Side-chain replacements in a minibinder against a GatB/YqeY domain-containing protein

The target was a GatB/YqeY domain-containing protein: MEIKTLQNDMIAAMKAKDKGRKDAISALVSAVKKAAIDEGCREDIPEALVDRVILKELKTAKEQLDTCPAERTDLMEEYQLRHDVIKEYAPALMSREEVKSYITEKFAEVVATKNKGQIMKAVMAELKGKADGKVINQVVADLCK

The starting minibinder was: GEDEWDLAARIFMALKDRLEDGTLSGDVRQWFRDNGMDIERFLEILEELDPDDAERIRRALEQ

The two are predicted to dock like this:
Amino acid sequence: MEIKTLQNDMIAAMKAKDKGRKDAISALVSAVKKAAIDEGCREDIPEALVDRVILKELKTAKEQLDTCPAERTDLMEEYQLRHDVIKEYAPALMSREEVKSYITEKFAEVVATKNKGQIMKAVMAELKGKADGKVINQVVADLCK
Amino acid sequence: GEDEWDLAARIFMALKDRLEDGTLSGDVRQWFRDNGMDIERFLEILEELDPDDAERIRRALEQ
Repeated sequence: MEIKTLQNDMIAAMKAKDKGRKDAISALVSAVKKAAIDEGCREDIPEALVDRVILKELKTAKEQLDTCPAERTDLMEEYQLRHDVIKEYAPALMSREEVKSYITEKFAEVVATKNKGQIMKAVMAELKGKADGKVINQVVADLCK
Repeated sequence: GEDEWDLAARIFMALKDRLEDGTLSGDVRQWFRDNGMDIERFLEILEELDPDDAERIRRALEQ
């Protein structure tokens, strides 16, 4: 997705006085801009970078929600809202099983080399933004055993 | 056209970028005018939209 979509939705949430939604989207925009600076693409932010950052933020939001003390119902409501807003923007990702099947079928020759670095380079070129990088890494490592 | 609330929201995003980068300095009042809205009007609108953010921004600008 384009960063402009997040920015426009943040403006809409501000005008609607939807503070929780505005804050969640604002945090996403900040995380994307920070990642773009770190990767040297501040001037032209790729959609793949936006998608990857959203997925990372979703994982963080889920961890915060999952570790929230049960007696802190006020904090739990805040974390639930943040998680749900971020989830709206998260792209659908391939499951571990789908990743394994795809790599085994489409990359059989490079997998046969057992060179994890070479396999990861080839696989990431195609699956970046379509699957969780941690899942890809785990699948590739398992296939190299 | 862009209404006053749209403009204030865009100014808020630009201001947030400058505060996060640590690059907001010098003539802050002129910075707001260059972005299309006096600082007093901006803070008035932000107070209506998000009082917590308005207080946080007000404190940051007092430095």

All structures and effects on binding were computed by a predictive model rather than measured.

The first trial combined E20→R and E48→Y. E20 had hydrogen-bonded to target S30, and E48 had formed a salt bridge with target K17. The thing to know about this pair is that it left predicted binding about the same, so the starting design remained the baseline. R20 grazed target K33, and Y48 still lay against target K17, suggesting that neither original polar contact was essential.

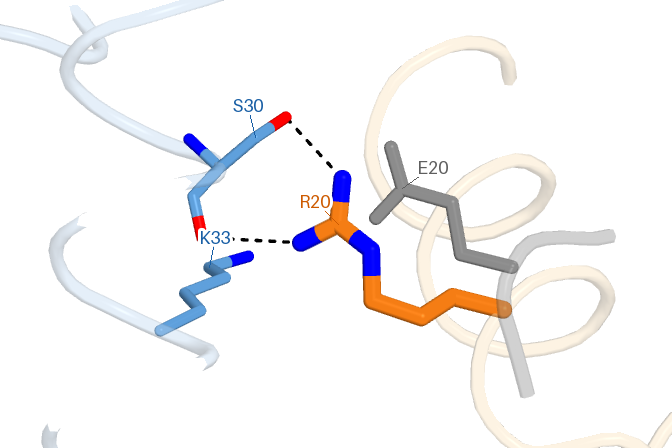
E20→R near target S30 and K33, with the old side chain gray, the new one orange and target residues blue. In every panel, a dashed line is a polar contact in that particular model; the discussion ignores those that don't recur across predictions.

Next came L46→T and L49→K in binder helix 3, where L46 had brushed target M14 and L49 had rested on target M14 and K17. Once these were introduced, predicted binding weakened, and they were dropped. The model could not place the variant reliably; polar side chains may have been poor company for the target's methionine.

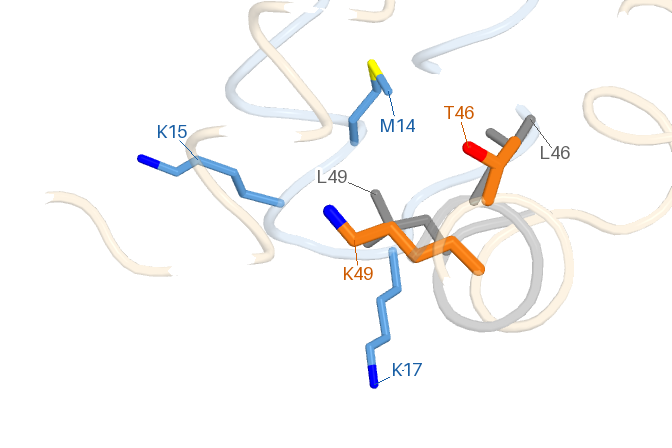
L49→K and L46→T beside target M14, K15 and K17.

Trial 3 made M13→A and D17→A in binder helix 1. M13 had covered target Q7, M10 and I11, while D17 had paired with target K33. The computed verdict: probable impairment. No dependable complex emerged. Alanine presumably sacrificed both hydrophobic packing and a salt bridge, though their costs could not be separated.

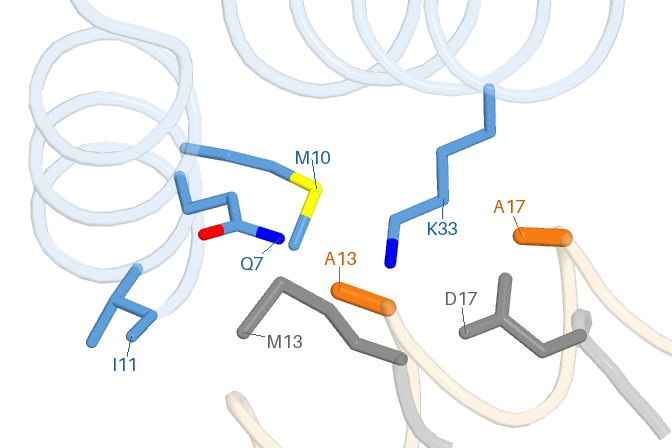
M13→A and D17→A with target Q7, M10, I11 and K33.

R10→D and D53→Q followed. R10 had lightly touched target I11, and D53 had bridged to target K22 while sitting near target D23. With both made, binding was predicted to be poorer. The docking was uncertain, but losing the salt bridge may have outweighed any relief from the neighboring negative charge.

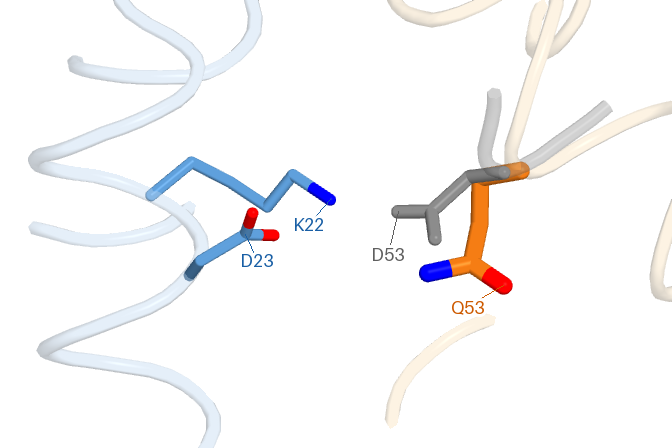
D53→Q near target K22 and D23.

Trial 5 paired R10→F, at the edge of target I11, with D50→E in a binder loop. D50 had formed salt bridges with target K19 and K22, close to target D23. When introduced, these replacements severely impaired modelled binding and left no trustworthy pose. Glutamate kept the charge, so its extra length or the new aromatic ring may have been responsible.

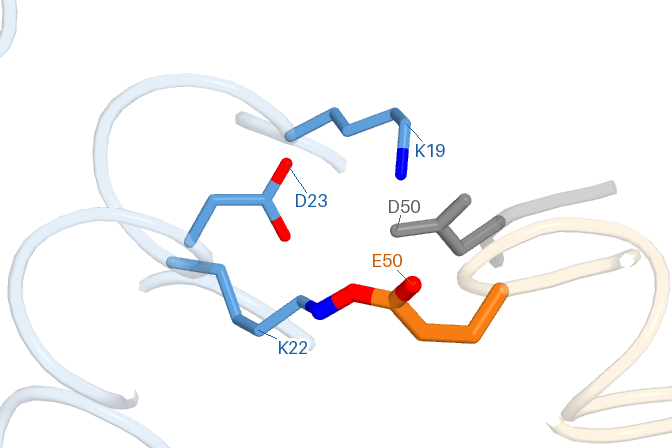
D50→E among target K19, K22 and D23.

Trial 6 tried L49→E and D53→V, changing the leucine against target M14 and K17 and the aspartate paired with target K22. Honestly, the mutant looked like a long step backward in the prediction. Its position was unresolved, but adding a charge beside methionine while removing a salt bridge offered a plausible explanation.

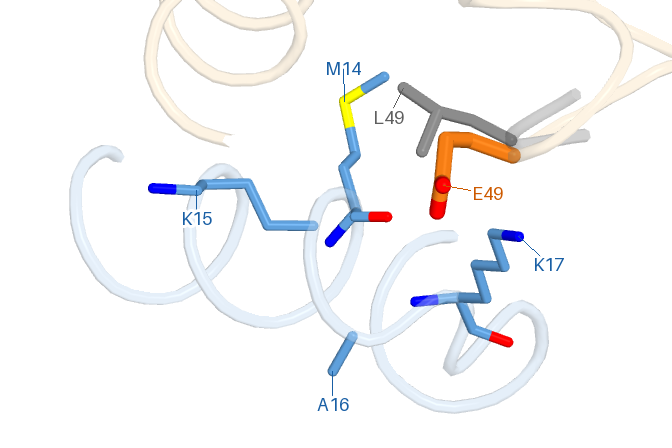
L49→E, with the variant laid onto the earlier design's pose, near target M14, K15 and K17.

Trial 7 brought E2→D and E20→I. E2 had made no lasting contact, and E20 had hydrogen-bonded to target S30. The thing to know here is that the predicted interaction strengthened, making this the new baseline. D2 formed a salt bridge with target K15, and I20 lightly touched target S30 and I37. Either the added charge pair or the more hydrophobic edge could have helped.

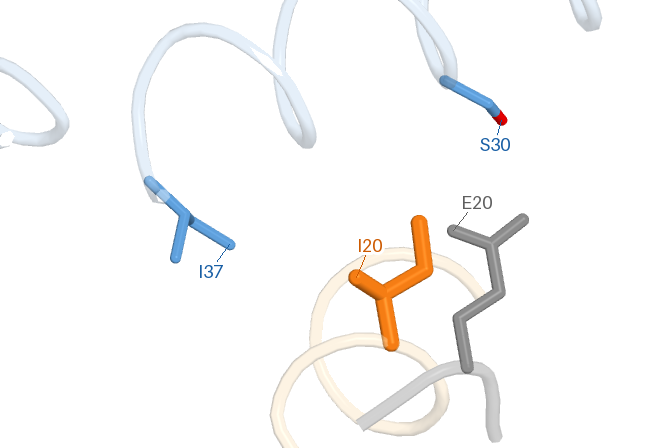
E20→I beside target S30 and I37.

M13→I and D50→Q then altered the methionine over target Q7, M10 and I11 and the aspartate between target K19 and K22. Once they were in, the design became a weaker binder in the model. I13 kept the same partners. Q50 lay against target M14 and K22 and hydrogen-bonded to the M14 backbone, but both salt bridges disappeared, as did binder L49's contact with target M14. Those losses probably exceeded the gains.

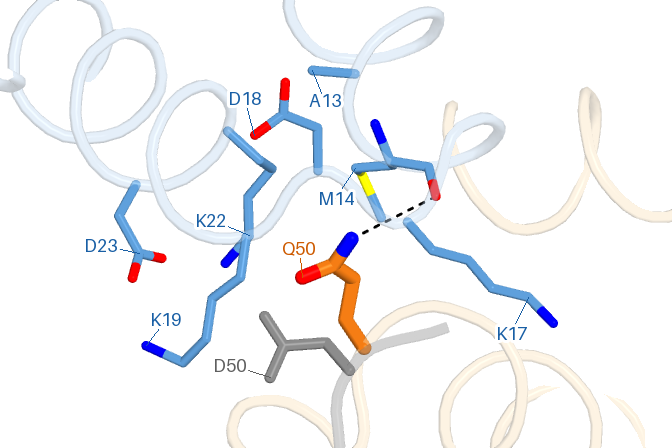
D50→Q with target M14, K19, K22 and their neighbors.

Trial 9 combined K16→M and D50→M. K16 had hydrogen-bonded to target S26, and D50 had paired with target K19 and K22. The predicted effect on the target interaction: probable impairment, and a large one. No reliable arrangement was found, perhaps because polar contacts were removed at two sites together.

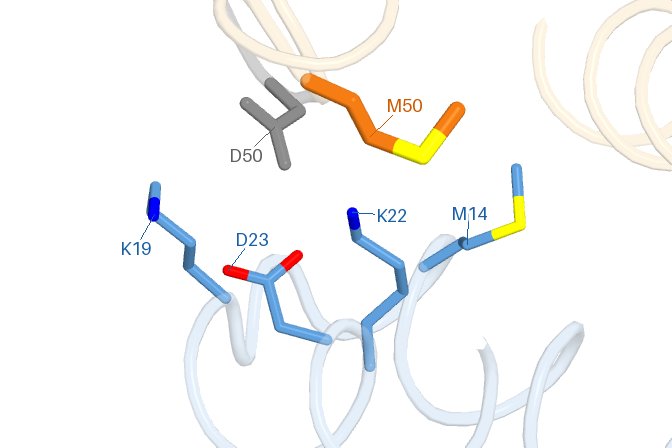
D50→M near target M14, K19, K22 and D23.

In trial 10, E48→W and D50→Q replaced acids that had bridged to target K17 and to target K19 and K22, respectively. With these made, binding was expected to be far poorer. The binder found no convincing placement, plausibly because it offered less negative charge to this lysine cluster.

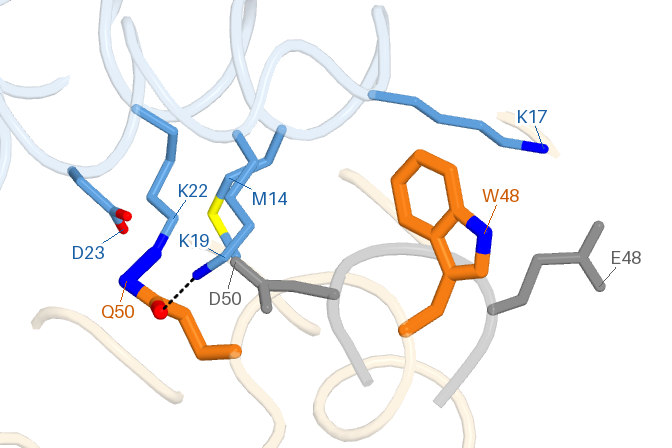
D50→Q and E48→W with target M14, K17, K19 and K22.

A9→Y and D53→Q came next. A9 had sat against target I11, and D53 had paired with target K22. When introduced into the baseline, they sharply impaired predicted binding, and the geometry became uncertain. Tyrosine may have been too bulky for the alanine's space, although the glutamine had also appeared in an earlier setback.

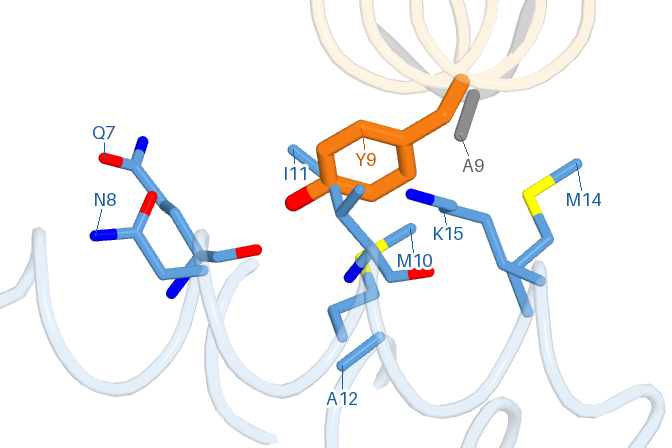
A9→Y, with the variant laid onto the earlier design's pose, near target I11, M14 and their neighbors.

Trial 12 made D6→E and M13→V. D6 had formed a salt bridge with target K15, and M13 had covered target Q7, M10 and I11. Honestly, the modelled mutant looked like an improvement, and it became the baseline. Both new residues kept the old partners, while binder K16 lost its hydrogen bond to target S26. The contacts did not explain the gain.

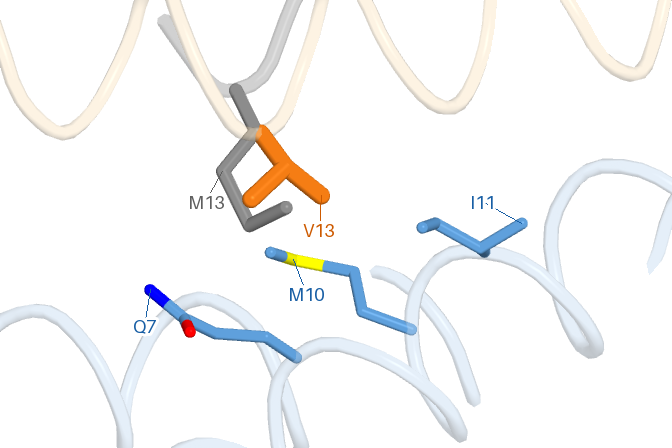
M13→V against target Q7, M10 and I11.

Trial 13 joined I45→V with D50→M. I45 had no persistent target contact; D50 by now leaned on target K19 and bridged to target K22. The thing to know about this combination is that it weakened the computed interaction. V45 stayed off the target, and M50 reached target M14, K17 and K22. Binder K16 regained target S26, but binder D17 lost its salt bridge to target K33, and binder F12 and L49 lost their packing against target K22 and M14, respectively. These scattered losses may have tipped the balance.

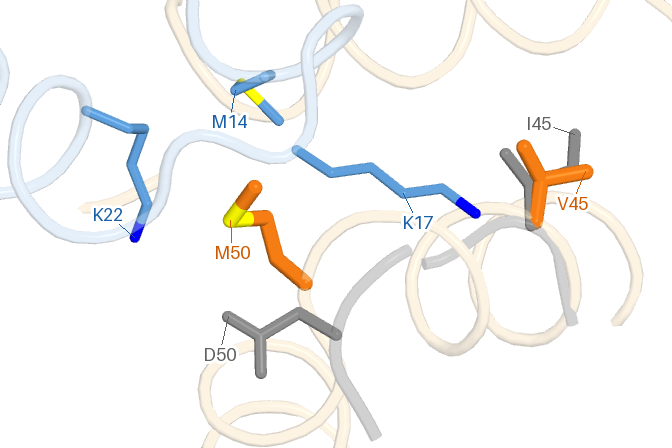
D50→M and I45→V, with the old binder laid onto the new pose, near target M14, K17 and K22.

F12→K and L46→W followed. F12 had nestled against target M10, M14 and K22, and L46 had skimmed the latter two. Once both were introduced, the design became a much weaker predicted binder, with no settled pose. Lysine probably suited the methionine patch badly, and tryptophan may have added crowding.

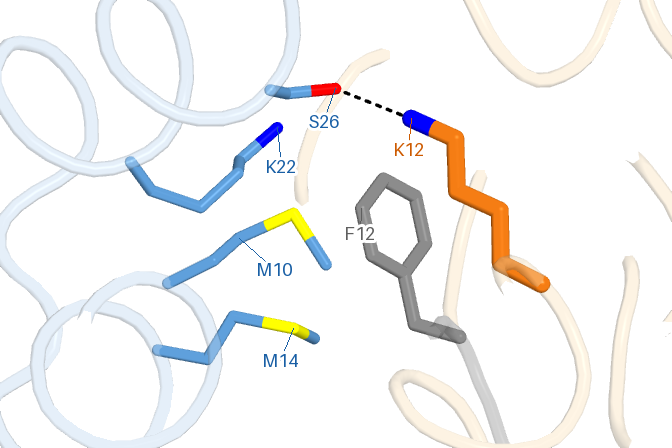
F12→K with target M10, M14, K22 and S26.

Trial 15 combined W5→A with D50→M. W5 had lain against target K17, and D50 had engaged target K19 and K22, near target D23. The model's verdict: probable improvement, so both were carried forward. A5 just touched target K15, while M50 spread across target M14, K17, K19 and K22. Binder D52 gained a salt bridge to target K19 and binder K16 recovered target S26, though binder F12 and L49 lost some packing. Since the same methionine had featured in two setbacks, its value seemed to depend on context; perhaps removing the tryptophan let the binder settle differently.

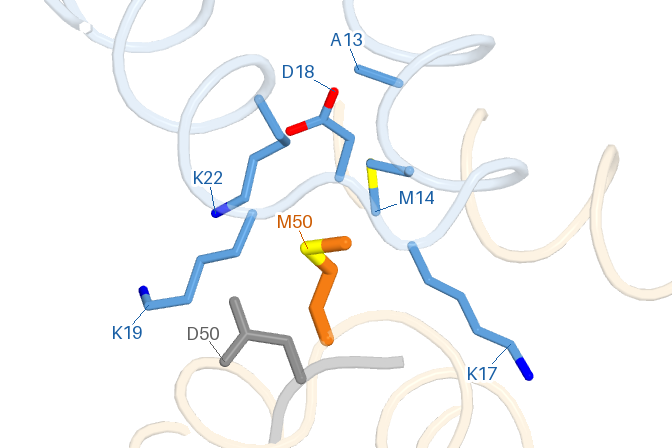
D50→M, with the old binder laid onto the new pose, among target M14, K17, K19 and K22.

Trial 16 introduced E6→R and D53→P, at acids that had paired with target K15 and K22, respectively. With these made, binding was predicted to be much poorer. The complex could not be placed with confidence. Arginine likely repelled the lysine it faced, while proline removed another charge pair and may have distorted binder helix 4.

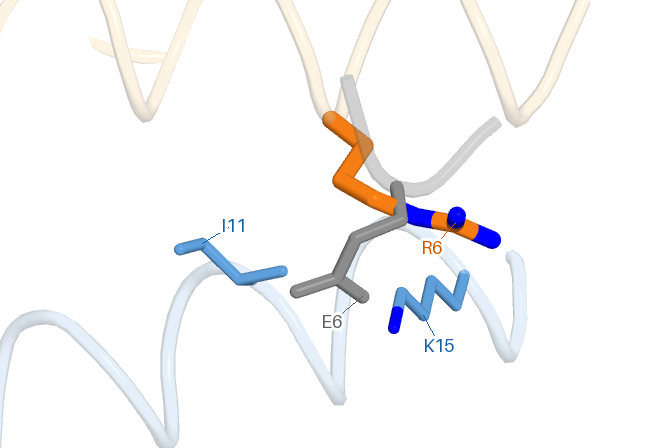
E6→R near target I11 and K15.

V28→P and D38→S changed residues in binder helix 2 and a loop, neither in regular contact with the target. When introduced, they had no appreciable effect on predicted binding and were not kept. The new residues also stayed clear of the interface, which probably explained the indifference.

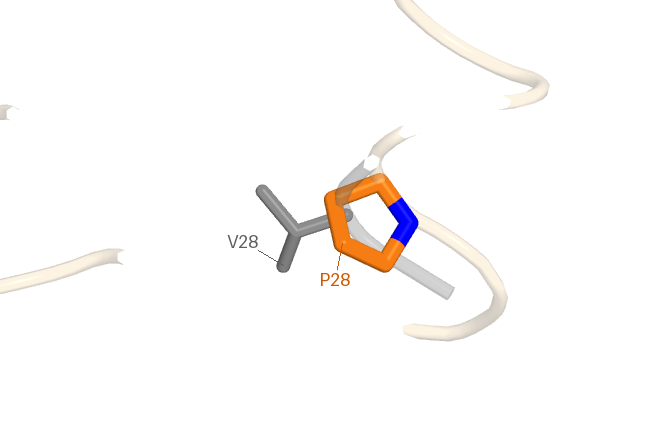
V28→P, with no target residue close enough to be drawn.

Trial 18 made V13→K and K16→M. V13 had fitted against target Q7, M10 and I11, and K16 had hydrogen-bonded to target S26. Honestly, this mutant looked like a major step backward in the model, which gave no credible pose. A charge on the hydrophobic patch was a likely cause, but losing the hydrogen bond could have contributed.

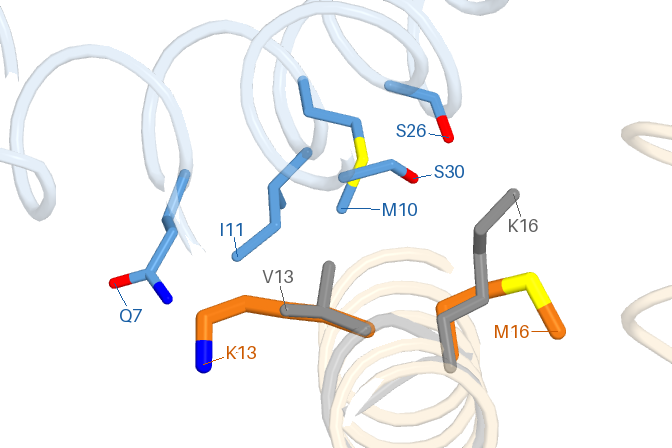
V13→K and K16→M with target Q7, M10, I11 and S26.

Trial 19 paired D21→A with V28→P. D21 had only grazed target I37, and V28 had no stable partner on the target. The thing to know about these replacements is that they left the predicted interaction essentially alone, so the baseline stood. A21 still grazed target I37 and P28 remained uninvolved, suggesting that both positions were peripheral.

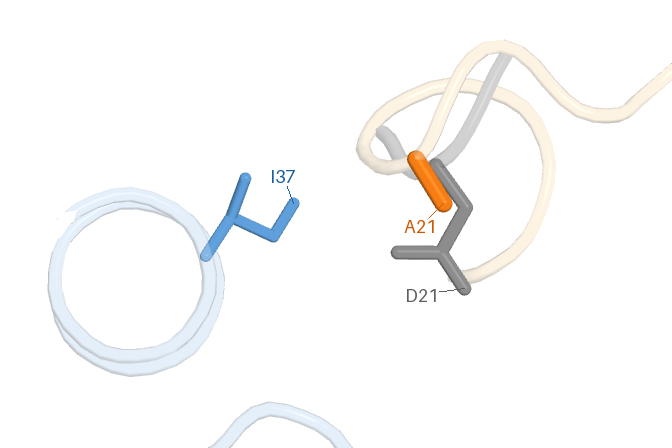
D21→A beside target I37.

The best design came from trial 15 and carried E2→D, W5→A, D6→E, M13→V, E20→I and D50→M. Its interface was confidently modelled, and its predicted binding was far better than the starting design's.

Its sequence was: GDDEAELAARIFVALKDRLIDGTLSGDVRQWFRDNGMDIERFLEILEELMPDDAERIRRALEQ

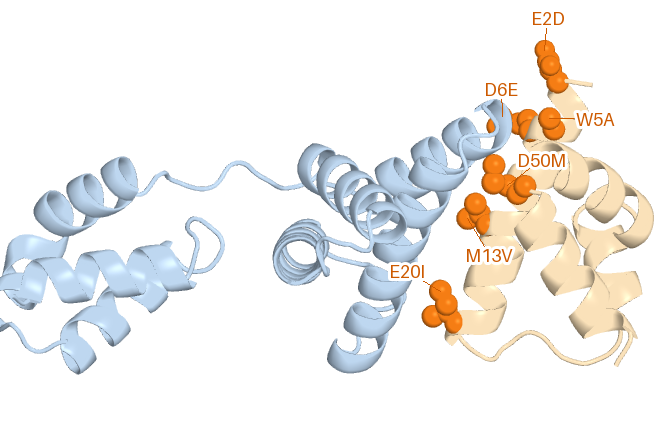
The whole final complex, with the target pale blue, the binder pale orange and side chains that differ from the start as orange spheres.

For this target, the predictions favored a hydrophobic center bordered by acids. Binder A9, F12 and V13 covered the patch formed by target M10, I11 and M14, suggesting a small residue, an aromatic ring and a modest aliphatic side chain, respectively. Nonpolar binder L49 and M50 lay against target K17, with M50 also reaching target M14, K19 and K22, while binder I20 rested on target S30 and K33. Around them, binder E6, D17, E48, D52 and D53 paired with target K15, K33, K17, K19 and K22, respectively, and binder K16 donated a hydrogen bond to target S26. Of those acids, E48 appeared replaceable.

The predictions disfavored variants with charges at binder positions 12, 13 or 49, bulk at 9, a positive residue at 6, methionine at 16, or no acid at 17 or 53. Methionine at binder position 50 was favored only alongside alanine at 5. Because every trial changed two residues, these preferences were inferred from pairs, and the best-supported choice was to keep the center nonpolar and give the surrounding target lysines acidic partners.